Interviewer: How does the starting minibinder sit on its target, peptidyl-tRNA hydrolase from ants (Formicidae)?

The target is: MIDFRKISELNKQIIYNRRNKKFRMIKNRAGLDEYVFYSILNTDIPMELGVTASTITRGILGLYNKLANDRTKNPYIVQWQNSGEHIIVLRGYDHKHLKYLENETKFAALGTHAIYHRWYHNRIMIVLSVFGRKEEIEDVFDGLSYLR

The starting binder is: SLTVREDAAQVLRKYKEAKAAAKAAGEEFEDDDELDAGTDEEEVDFDNGMGGSPTDRKLMKFLREVLAQ

Folding the sequences together gives this model.
Amino acid sequence: MIDFRKISELNKQIIYNRRNKKFRMIKNRAGLDEYVFYSILNTDIPMELGVTASTITRGILGLYNKLANDRTKNPYIVQWQNSGEHIIVLRGYDHKHLKYLENETKFAALGTHAIYHRWYHNRIMIVLSVFGRKEEIEDVFDGLSYLR
Amino acid sequence: SLTVREDAAQVLRKYKEAKAAAKAAGEEFEDDDELDAGTDEEEVDFDNGMGGSPTDRKLMKFLREVLAQ
């Protein structure tokens, strides 16, 4: 006989254990939390290399200003500044992919910022910037290629 | 030749340094108002050129400096 409540409780316990194990590993390994900017580029939109670098920088700057001006999040920006100012740039597939990644990081990250390009009557996301504790957000980006 | 990540990091550093230097000198640092407002999104218009806003002009200026090194 299958106990539906027992199966449901087991699933909740698995999710809880995964979250607790991941958090414990970060605390034990460094003694310091690592904070990082991720910048995800829409590679379906052709851009010159210089425009790409400038637009990525604008996205990171917009997110940086938002968080640095937030009293509760400013300390994490300061910690990022003191730990090497790490930035990770990744290739996204298209607008829908970047929108999906935004939604997946919205609650785990300390902040997100999106740059859009206007295309006739629509807007296309071209750069997504995400800031947060690396261990909390890196799994969302698993499998994405680095931008060279 | 540097990667896009390295160029972006250097441009960001130059922007922050220029803003801090202007503040220390009591000078105005002209950049986009929406950048200071801390919004969750913004819109750029490549058809009107990236040189349209004060922030875009500064970023392109710093990028040219980075690439000239």

Designer: Its first and third helices rest against the target helix carrying A53, T57, R58 and L61. A short binder strand pairs with the target backbone at A114 and Y116, while acidic side chains meet target R58, K66, R118 and R123. The structures are computed, so every effect on binding is a prediction, not a measurement.

Interviewer: What do the binder changes A9L and F46L do?

Designer: The variant ranks worse. Binder A9 only grazes target I87, while F46, in a loop, lies against target M47, V51, H117 and I126. The variant has no reliable placement, and neither change can be singled out.

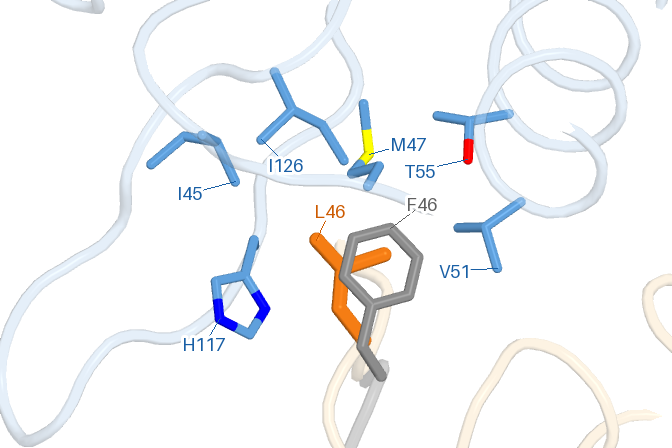
F46L, with the old side chain gray, the new one orange, and target residues including M47, H117 and I126 blue. Each close-up shows one of several predicted models, with close polar atoms joined by dashes; the discussion ignores those that don't recur across predictions.

Interviewer: And A9D with L35A?

Designer: Predicted affinity is far lower. Alanine shortens the second-helix leucine that covers target L61, and aspartate brings charge near the target's nonpolar I87. Either could hurt, though the new pose is uncertain.

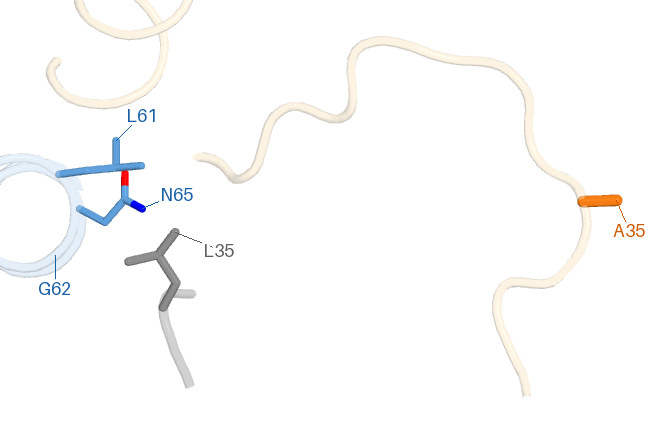
L35A, overlaid on the earlier pose, beside target L61, G62 and N65.

Interviewer: What about L35S alone?

Designer: It ranks lower. Its contacts are unresolved, but a small, polar serine probably cannot cover target L61 as leucine does.

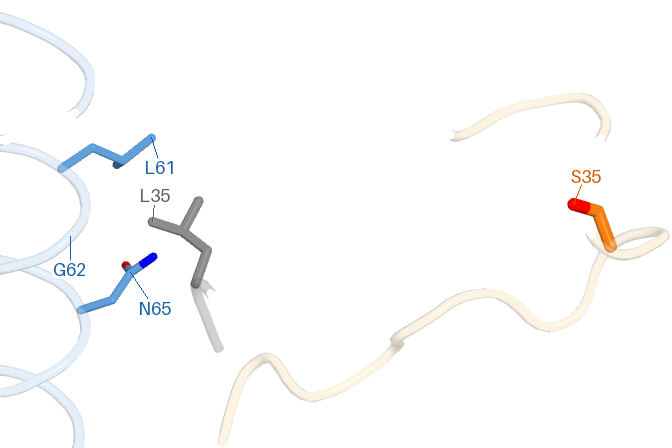
L35S, overlaid on the earlier pose, near target L61, G62 and N65.

Interviewer: How does E42T with F46L fare?

Designer: It ranks far better and becomes the parent sequence, the base for further changes. On the strand, T42 gives up glutamate's salt bridge to target R58 but hydrogen-bonds to target H113 and keeps the backbone pairing. Threonine's branched shape also suits strands, which may help. Binder L46 keeps target M47, H117 and I126 while losing V51. The gain belongs to the pair, since neither change is isolated.

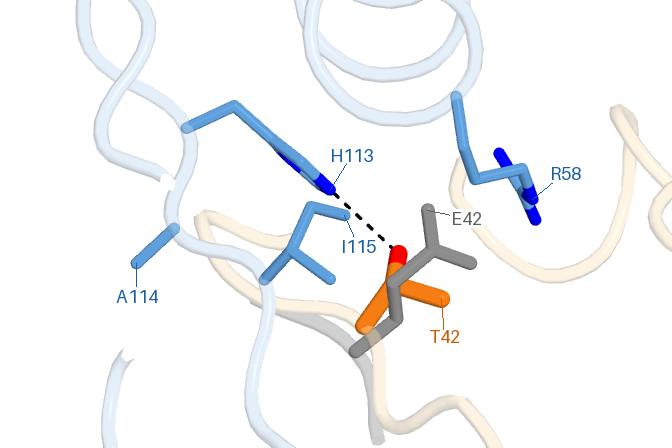
E42T among target R58, H113, A114 and I115.

Interviewer: What happens with E41K and L46P?

Designer: The variant ranks far below the parent sequence, with no dependable pose. Binder E41 forms a salt bridge with target R123, which lysine would likely repel. Proline may also distort the loop where binder L46 meets its hydrophobic patch.

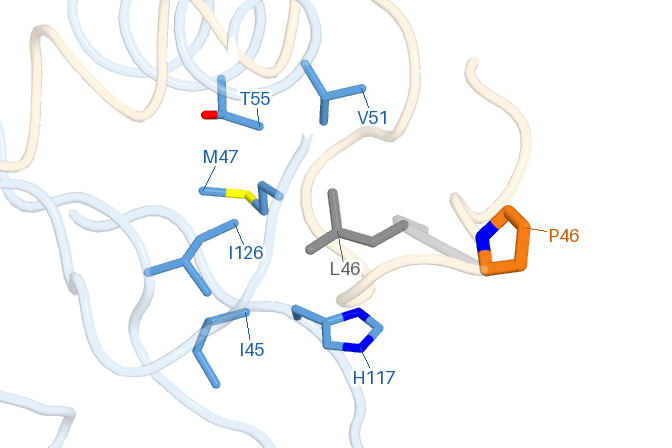
L46P, overlaid on the earlier pose, near target M47, H117 and I126.

Interviewer: And V11S?

Designer: Predicted affinity is much lower. In the first helix, V11 rests on target T57. The variant cannot be placed reliably, but serine offers less nonpolar surface, suggesting that this small packing contact matters.

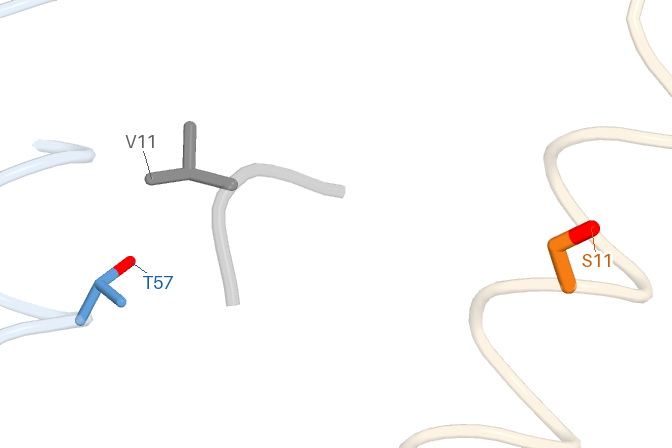
V11S, overlaid on the earlier pose, beside target T57.

Interviewer: What does M60F do?

Designer: The modelled interface deteriorates sharply. Methionine in the third helix just brushes target S54, and phenylalanine finds no lasting partner. Binder L12, T39 and M50 also lose contact with target T57, H113 and T55, respectively, so the rigid ring may shift the binder's seating.

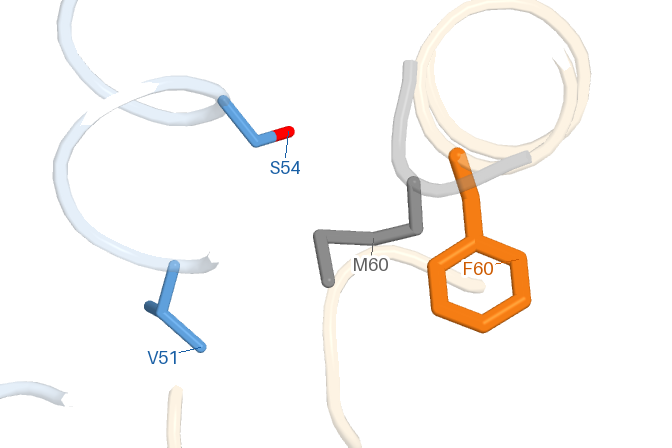
M60F near target V51 and S54.

Interviewer: How about E41Y with L46S?

Designer: That ranks far worse, leaving the pose unresolved. Tyrosine removes the charge that pairs with target R123, and serine removes the bulk lying against target M47 and I126. Either loss could be responsible.

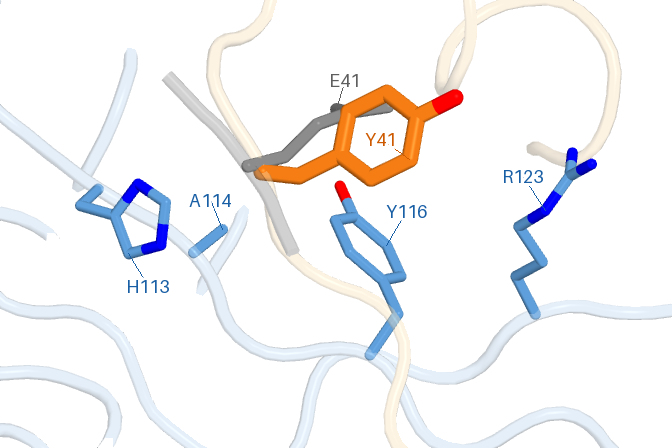
E41Y with target H113, A114, Y116 and R123.

Interviewer: And L12F with E43A?

Designer: This variant ranks far lower. Binder L12 fits against target T57 and L61, where a ring might crowd, and alanine cannot keep the strand's salt bridge from E43 to target R118. Without a trustworthy pose, both explanations are tentative.

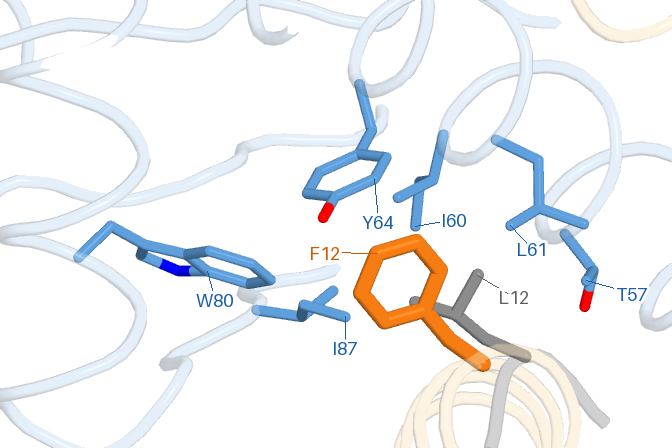
L12F among target T57, I60, L61 and Y64.

Interviewer: What comes of E41I and L46K?

Designer: Predicted affinity falls a long way, and no clear placement emerges. Isoleucine suits a strand but cannot form a salt bridge with target R123, while lysine brings charge to the largely nonpolar patch around target I126. Both are plausible costs.

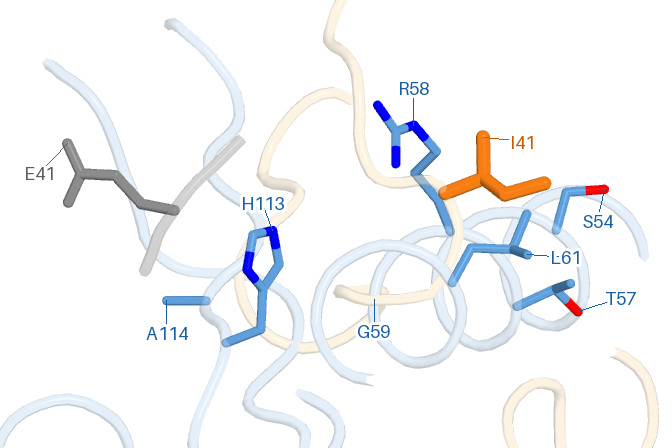
E41I, overlaid on the earlier pose, with target residues including R58, H113 and A114.

Interviewer: What about R13I with D47E?

Designer: It ranks much worse. Binder R13 has marginal contact with target E85, and isoleucine holds no steady contact. Either acid at loop position 47 only skims target H117. Binder L46 gains a backbone hydrogen bond to that histidine, while binder T39 loses one to target H113. Such shifts do not readily explain so large a drop.

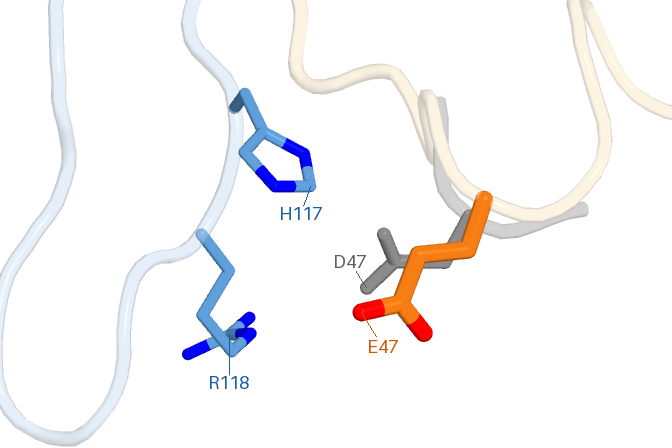
D47E beside target H117 and R118.

Interviewer: And D40V with L46D?

Designer: The variant ranks far worse. Binder D40, just before the strand, forms salt bridges with target K66 and K106, which valine cannot do. Aspartate at binder position 46 would put charge where leucine makes nonpolar contacts. Both may contribute, but the pose is uncertain.

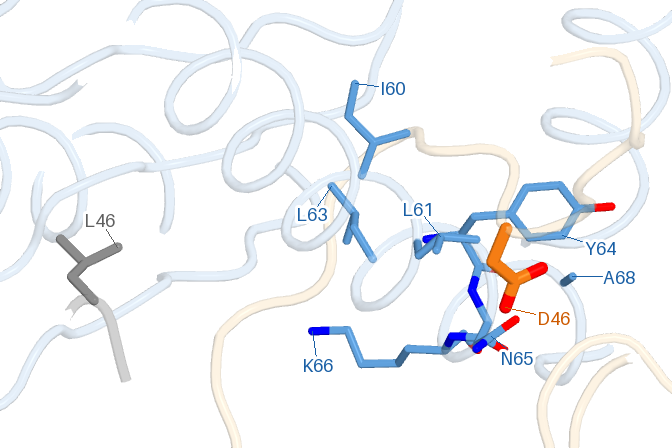
L46D, overlaid on the earlier pose, with target residues including L61, Y64 and K66.

Interviewer: How do D40E and E41R compare?

Designer: The modelled interface deteriorates greatly. Binder E40 keeps the backbone bond to target A114 but loses the bridges to K66 and K106, despite retaining its charge. Binder R41 still lies against target A114 and Y116, without the bridge to R123. Side-chain reach and charge may both matter here.

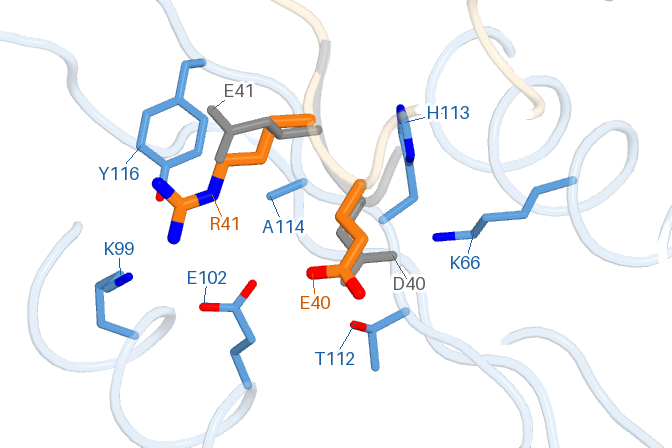
D40E and E41R near target K66, H113, A114 and Y116.

Interviewer: What do R5A and L59I do?

Designer: Predicted affinity is higher, and both enter the parent sequence. In the first helix, A5 keeps contact with target V89 but lets go of I87. In the third, I59 keeps target T57 and R58 and trades L61 for S54. Salt bridges appear from binder R13 to target E85 and from binder E34 to target R58. Removing a long, charged side chain from a nonpolar surface may ease the fit, though isoleucine could equally contribute.

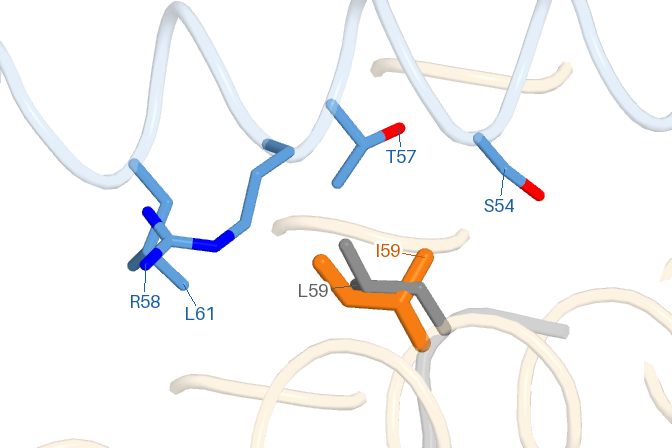
L59I among target S54, T57, R58 and L61.

Interviewer: And A8V with D36R?

Designer: It ranks about the same, so the parent sequence stays. Valine contacts target A53, I56 and T57, extending alanine's packing on I56. In the second helix, arginine loses aspartate's faint contact with target N69. Elsewhere, binder V4 leaves target T52 and A53, and binder D40 loses its bridge to target K106, so gains and losses may cancel.

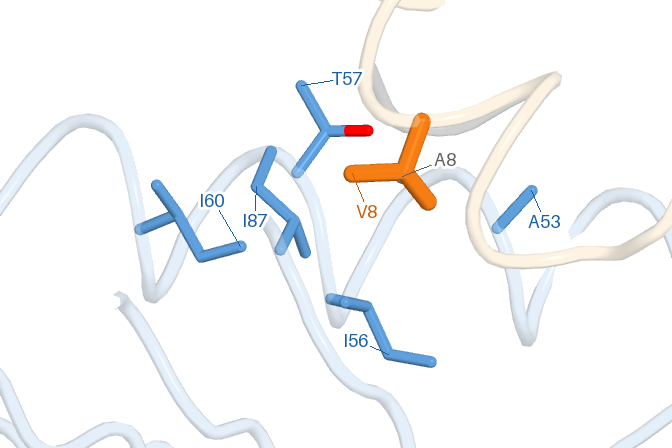
A8V near target A53, I56 and T57.

Interviewer: What does D7I do?

Designer: The modelled interface improves, and this change is carried forward. Aspartate in the first helix hardly reaches target A53, whereas isoleucine settles against both L49 and A53. A hydrophobic side chain probably suits that surface better than a charge, even though binder V4 loses target T52.

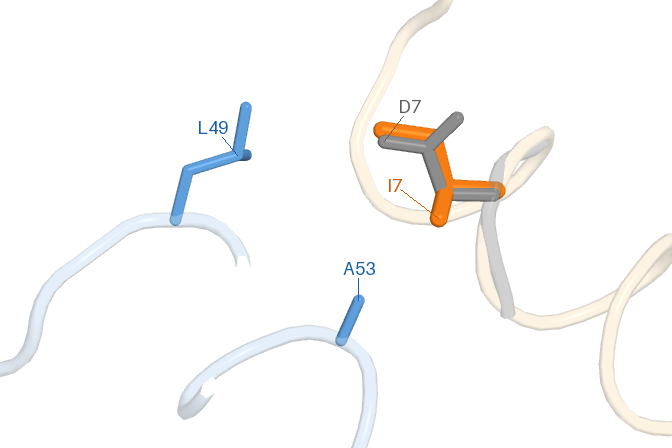
D7I beside target L49 and A53.

Interviewer: And L2V with A8L?

Designer: That ranks far lower. Neither side chain at binder position 2 holds on to the target. Binder L8 adds target A53 to its contact with I56, but binder V4 and I7 both lose A53, and I7 also loses target L49. The larger leucine may displace its neighbours, though its effect is not isolated.

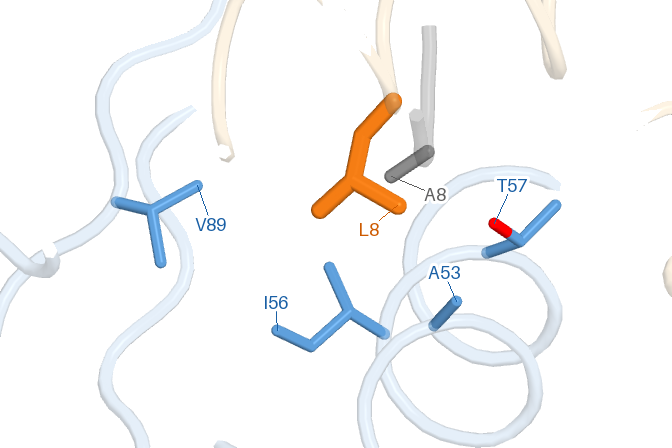
A8L among target A53, I56, T57 and V89.

Interviewer: Which design ranks best overall?

Designer: The one carrying R5A, D7I, E42T, F46L and L59I. It ranks far better than the start, with a confidently predicted interface.

Its sequence is: SLTVAEIAAQVLRKYKEAKAAAKAAGEEFEDDDELDAGTDETEVDLDNGMGGSPTDRKIMKFLREVLAQ

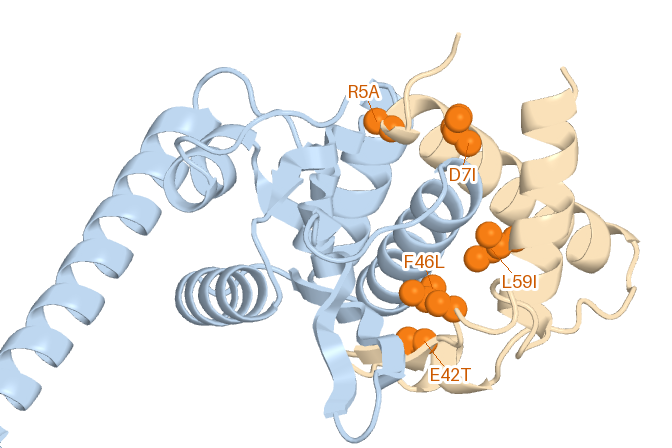
The whole complex, with the target pale blue, the binder pale orange, and side chains that differ from the start as orange spheres.

Interviewer: What does this target want from a binder?

Designer: The predictions favor a strand paired with target A114 and Y116, with binder T42 hydrogen-bonding to target H113. Around it they favor acids: binder D40 for target K66 and K106, binder E41 for target R123, and binder E43 for target R118. Binder D32, E34 and D56 surround target R58.

They also favor nonpolar side chains of moderate size: binder I7 against target L49 and A53, binder V11 and I59 against target T57, binder L12 and L35 against target L61, and binder L46 against target M47 and I126. Alanine suffices at binder positions 5 and 8.

The clearest things to avoid in the binder are serine at 11 or 35, aspartate at 7 and phenylalanine at 60. Paired changes also argue, less directly, against altering the acids at 40, 41 and 43, putting proline or a polar residue at 46, or crowding the first helix with leucine at 8 or a ring at 12.